The target was a FeoA family protein from Desulfocurvus, possibly a single domain of it.

Target sequence: MREHCKHRHGWDGQTLRDAPRGSRVRIQSFSCCPKDRCRLLALGLTPGTTAEVSASHCGACCLRVRDADIVLGDDLAAAVTVLPLGEDSRA

Starting binder sequence: SPEEFRLLLAALRKERDVEIAGRIVLIFRENYIEVEIDGRRLIFDRDVSPETIVRIIRAALAQ

A model of the two together, with the target as the first chain:
Amino acid sequence: MREHCKHRHGWDGQTLRDAPRGSRVRIQSFSCCPKDRCRLLALGLTPGTTAEVSASHCGACCLRVRDADIVLGDDLAAAVTVLPLGEDSRA
Amino acid sequence: SPEEFRLLLAALRKERDVEIAGRIVLIFRENYIEVEIDGRRLIFDRDVSPETIVRIIRAALAQ
Repeated sequence: MREHCKHRHGWDGQTLRDAPRGSRVRIQSFSCCPKDRCRLLALGLTPGTTAEVSASHCGACCLRVRDADIVLGDDLAAAVTVLPLGEDSRA
Repeated sequence: SPEEFRLLLAALRKERDVEIAGRIVLIFRENYIEVEIDGRRLIFDRDVSPETIVRIIRAALAQ
């Protein structure tokens, strides 16, 4: 696997798009252009935010963040690096 | 109801703010679409299609 370095070597982290359904994650960083970063922040996905990943439908990723459900297209979801929570790490 | 979802789909395609049946509020923001359903907030990135938005809203109302 080749490295894909856009931030702090985000290739070693999981993306929001690839997070298992039903898992809880923490938003870590974005690997997208400044315009898309502003879109993600406007949606409330600031780094440090905890979210629960819901089932995906029709190429969209659904999250629950505090009191709101947030729905992203796959491109934006792939640009969000997350830290898995509430699930034991696998060796 | 089927008519409410057709009105919602039409409003999404026209990008117009609407209130439907006194319980579904659709607001277009610069970078996202805000939907409020019975006090619940759903926030859609602008790249999510109108059909997908309606499908998700139907699922939310059914549950």

Every structure and every effect on binding described here was computed, not measured.

The first trial was D45E. The binder's loop residue Asp45 formed a salt bridge with the target's Arg39, shared a backbone hydrogen bond with its Val71, and rested against its Leu72 and Leu76. With this swap present, the binder's predicted hold stayed about the same. Glutamate kept those contacts and added a hydrogen bond to the target's Gly73 backbone, but the starting design remained the incumbent.

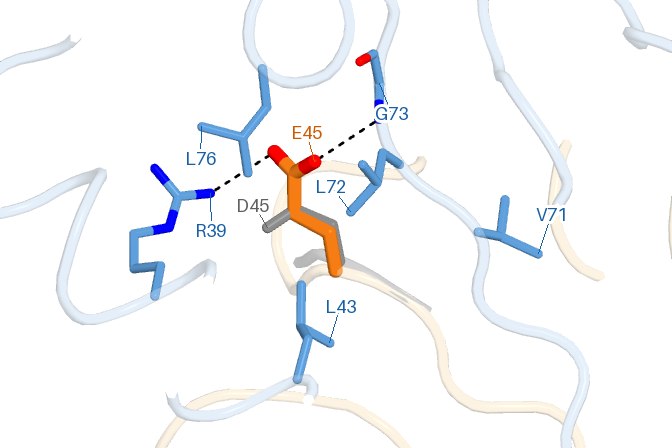
D45E near the target's Arg39, Val71, Leu72 and Gly73, with the old side chain gray, the new one orange and target residues blue. Throughout, dashed lines are the polar contacts of just the one model drawn; only those that persist from model to model count as bonds in the text.

Next came E4M/I43L/R55E/A59E. The binder's strand residue Ile43 made backbone hydrogen bonds with the target's Asp69 and Val71. In the binder's helices, Arg55 touched the target's Cys58, while Glu4 and Ala59 had no lasting contact. Applied together, the swaps were predicted to favor binding, and all were carried forward. The new Leu43 reached the target's Ile70, Glu59 hydrogen-bonded to its His57, Glu55 grazed that histidine, and Met4 stayed clear. This trial alone could not apportion the credit.

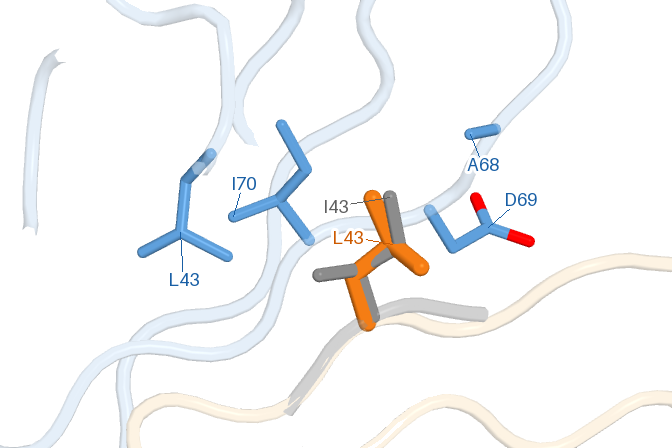
I43L beside the target's Leu43, Ala68, Asp69 and Ile70.

D45E was then tried on the new incumbent, where the binder's Asp45 had its earlier contacts plus a hydrogen bond to the target's Gly73 backbone. Here the swap kept predicted binding steady and was not adopted. Glutamate lost the salt bridge but retained the rest, suggesting that this bridge was dispensable.

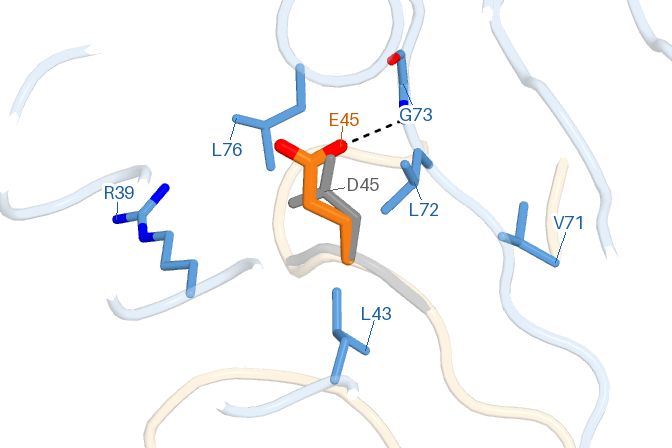
D45E among the target's Arg39, Val71, Leu72, Gly73 and Leu76.

D45R replaced the same aspartate, the partner of the target's Arg39. Our calculations indicated that it strongly disfavored complex formation. No reliable bound arrangement emerged, though a long, positive side chain beside Arg39 would plausibly be repelled.

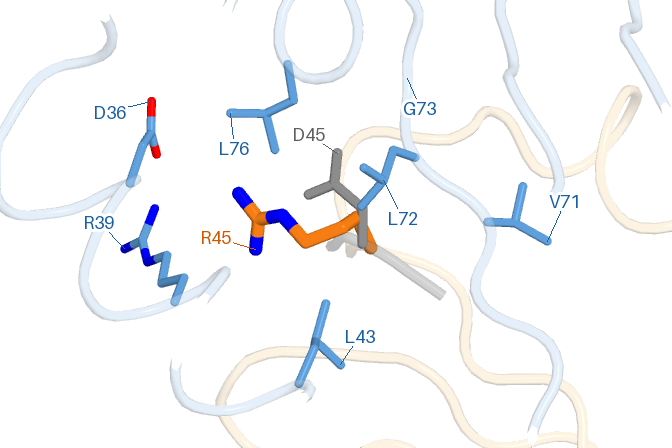
D45R near the target's Asp36, Arg39 and Leu72.

V48A shortened a binder loop residue that lay against the target's Val71 and Leu72. With alanine there, the predicted hold loosened greatly. Both contacts vanished, and new ones elsewhere did not compensate. Valine probably supplied the bulk needed to cover this hydrophobic patch.

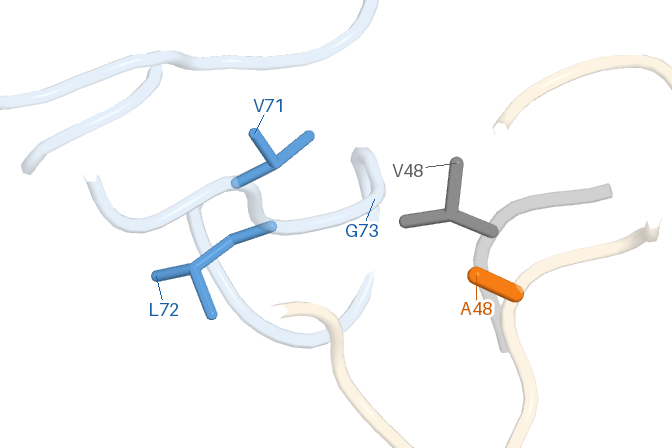
V48A facing the target's Val71, Leu72 and Gly73.

L43I reversed an earlier swap, at the binder leucine that touched the target's Ile70. Applied to the incumbent, it was predicted to disfavor binding. The backbone hydrogen bonds survived, but the Ile70 contact went, as did the binder's Glu59 packing against the target's His57. Leucine thus earned some credit of its own, perhaps because it branches farther from the backbone and fits Ile70 better.

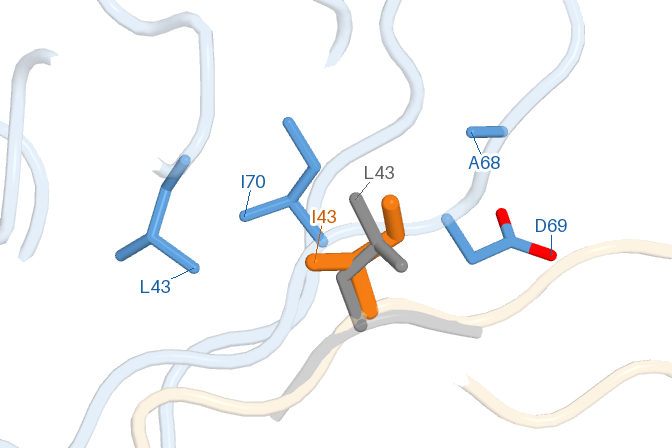
L43I beside the target's Leu43, Ala68, Asp69 and Ile70.

R41W/F44Y/D45E/E59D followed. The binder's Arg41 bonded through its backbone to the target's Asp69, Phe44 leaned on the target's Val71, Asp45 paired with its Arg39, and Glu59 engaged its His57. Here the combination sharply lowered predicted binding, leaving no trustworthy structure to inspect. D45E had been tolerated alone, which cast suspicion on the other swaps or their combination without singling one out.

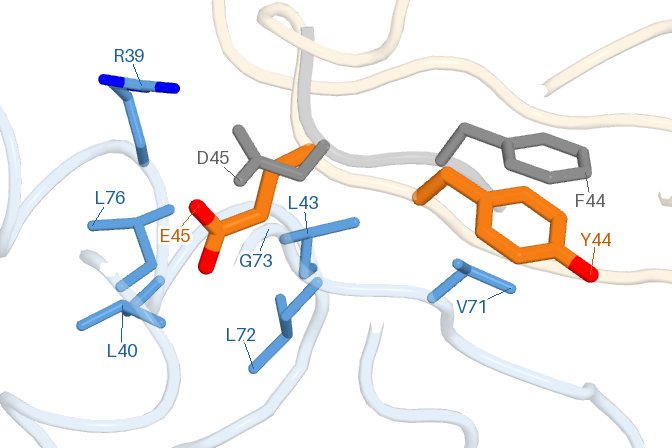
D45E and F44Y, laid onto the earlier design's pose, near the target's Arg39, Val71 and Leu72.

D45S returned to the binder aspartate lying between the target's Arg39 and Leu72. Our calculations indicated that it was neutral toward complex formation, so the incumbent stood. Serine hydrogen-bonded to the backbone of the target's Val71 and Gly73 and still touched its Leu72. The salt bridges from binder positions 45 and 47 both disappeared, so new polar contacts may have stood in for them.

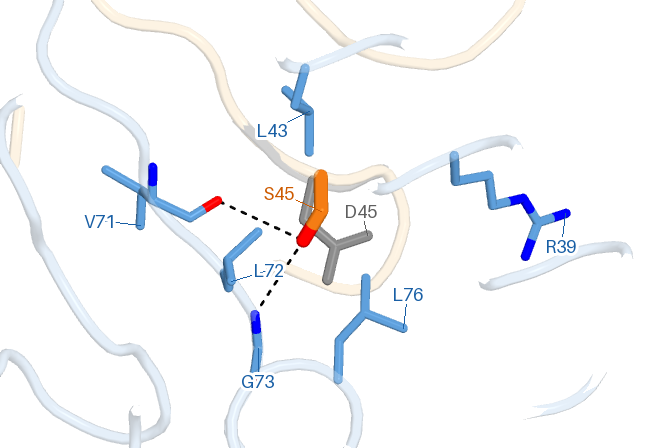
D45S among the target's Arg39, Val71, Leu72 and Gly73.

T52Y enlarged a binder helix residue that sat against the target's Cys58. With tyrosine present, the hold was predicted to loosen. The ring only skimmed Cys58, and the binder's Glu59 lost its packing against the target's His57. Tyrosine may have been too large to settle against this target loop.

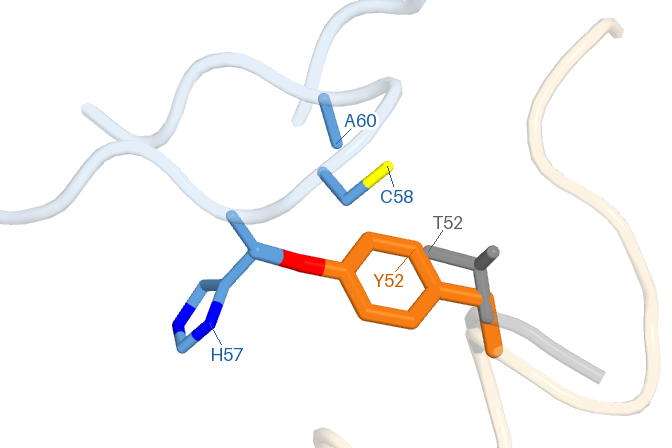
T52Y by the target's His57, Cys58 and Ala60.

D47W replaced the binder's other loop aspartate salt-bridged to the target's Arg39. Applied to the incumbent, it heavily disfavored binding in the prediction. Tryptophan lay against Arg39 but could not pair with its charge. Since the same bridge had vanished harmlessly with D45S, the large ring, or the removal of negative charge here, probably mattered too.

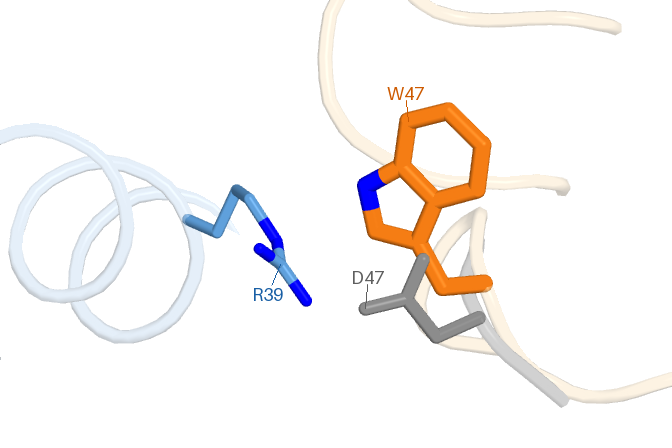
D47W next to the target's Arg39.

I56A trimmed a binder helix residue that contacted the target's Cys62 and Val71. Here the swap lowered predicted binding. Alanine reached neither, and although the binder's Glu55 now touched the target's Cys58, the lost hydrophobic contact apparently counted for more.

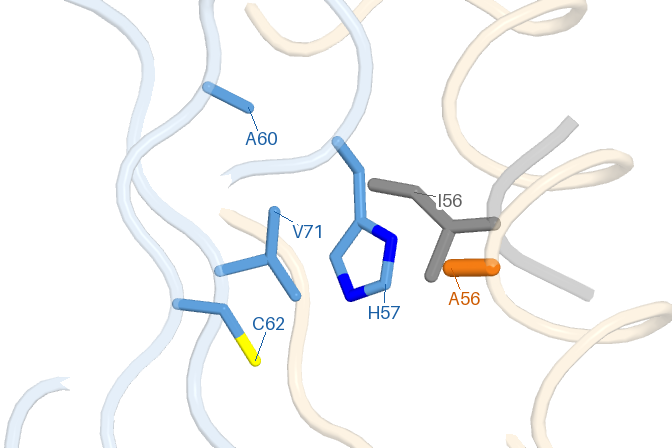
I56A opposite the target's Cys62 and Val71.

R41N altered the binder strand residue whose backbone bonded to the target's Asp69. Our calculations indicated little effect on complex formation, and the incumbent stayed. Asparagine preserved that hydrogen bond, which presumably asked little of the side chain.

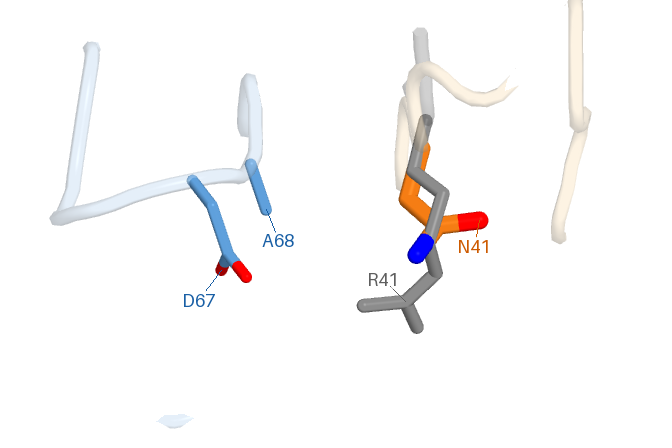
R41N near the target's Asp67 and Ala68.

I56T revisited the binder isoleucine resting on the target's Cys62 and Val71. With threonine in place, the modelled hold weakened. Threonine branches like isoleucine but is shorter and polar, and it made no lasting contact. As with alanine, the likely shortfall was hydrophobic reach.

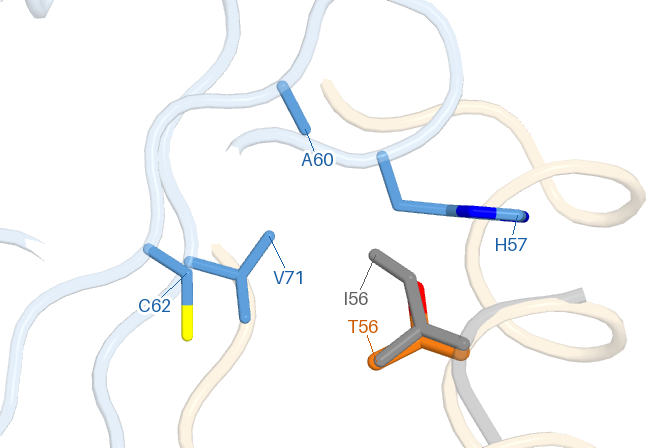
I56T opposite the target's Cys62 and Val71.

E55T changed a binder helix residue that only brushed the target's His57. Applied to the incumbent, it was computed to be binding-neutral and was set aside. Threonine settled against His57 while the binder's Glu59 lost its packing there, perhaps an even trade.

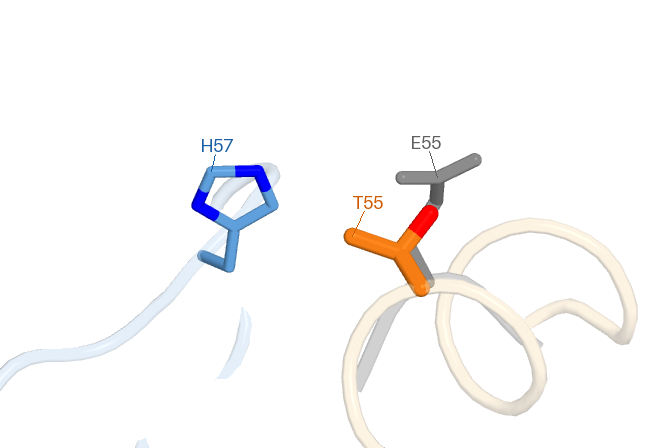
E55T beside the target's His57.

R46P replaced a binder loop arginine in glancing contact with the target's Arg39. Here the swap raised predicted binding, and the variant became the incumbent. Proline nestled against Arg39, as did the binder's Asn31, although that second contact had also appeared in variants that gained nothing. Proline may have stiffened the loop while removing a positive charge beside the target's own.

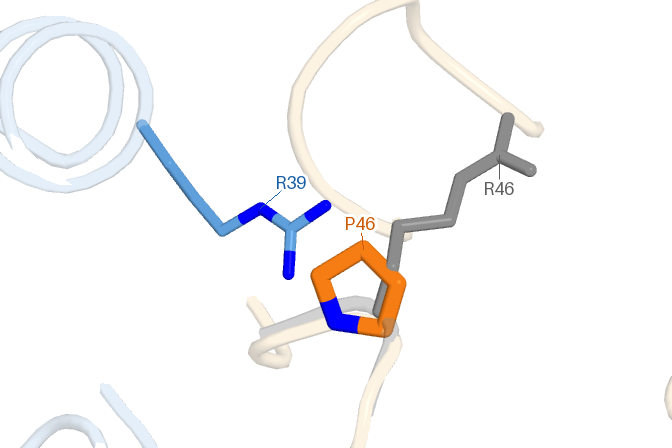
R46P next to the target's Arg39.

Then came Y32L/L43M/D45Y/E55Y. The binder's Tyr32 covered the target's Ala42 and Leu43, and the binder's Leu43 touched the target's Leu43, Ala68 and Ile70. Asp45 still paired with the target's Arg39, while Glu55 had no persistent contact. Our calculations indicated that the set strongly disfavored complex formation.

The new Leu32 lost the target's Ala42, and Met43 lost its Ala68 and Ile70. Tyr45 hydrogen-bonded to the target's Asp36 and Tyr55 met its His57, but both salt bridges to its Arg39 disappeared, along with the contact from the binder's Pro46. The damage may have been cumulative, and no single swap could be blamed.

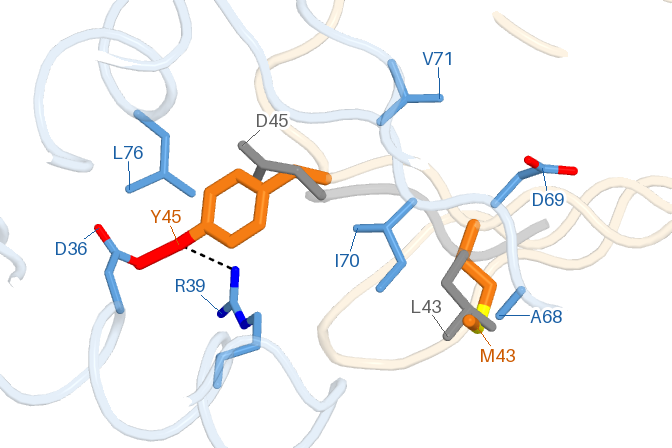
D45Y and L43M along the target's Asp36, Arg39, Ala68, Ile70 and Val71.

N31H changed a binder loop residue lying against the target's Arg39 and Ala42. With histidine present, the predicted hold was essentially unchanged, and the incumbent remained. Histidine touched the same residues, apparently offering nothing beyond asparagine.

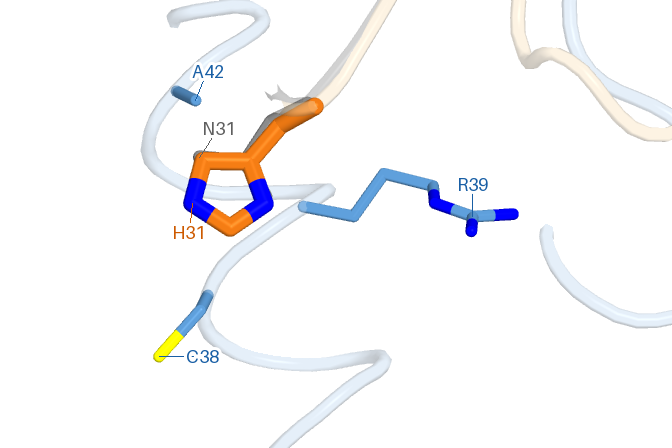
N31H beside the target's Cys38, Arg39 and Ala42.

The best design overall therefore carried E4M/I43L/R46P/R55E/A59E, and its predicted binding was far better than at the start, with a confidently modelled interface.

Final binder sequence: SPEMFRLLLAALRKERDVEIAGRIVLIFRENYIEVEIDGRRLLFDPDVSPETIVEIIREALAQ

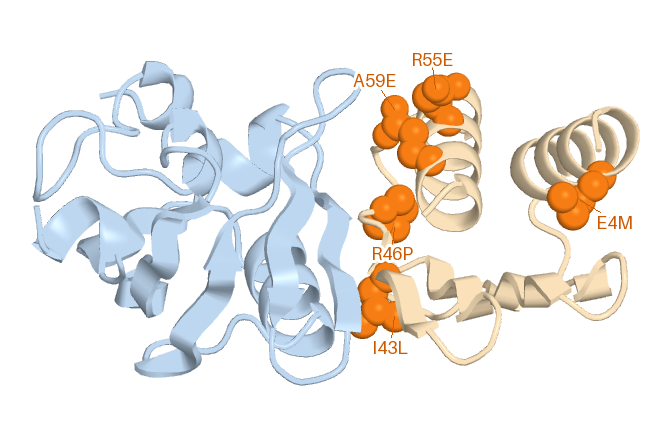
The whole final complex, with the target pale blue, the binder pale orange and side chains differing from the start as orange spheres.

So what did this target want? The predictions favored a binder strand paired, through the backbone of positions 41 and 43, with the target's Asp69 and Val71. Around it they favored well-fitted hydrophobic side chains: leucine at 43 against the target's Ile70, valine at 48 over its Val71 and Leu72, and isoleucine at 56 against its Val71. The binder's Tyr32, Phe44 and Glu59, and its Arg40 salt bridge to the target's Asp69, also contributed contacts but were never tested alone.

Facing the target's Arg39, the predictions favored proline at binder position 46, aspartate at 47, and aspartate, glutamate or serine at 45. Binder positions 31, 41 and 55 tolerated the single swaps tried. They argued against arginine at 45, isoleucine at 43, bulky aromatics at 47 or 52, and smaller side chains at 48 or 56.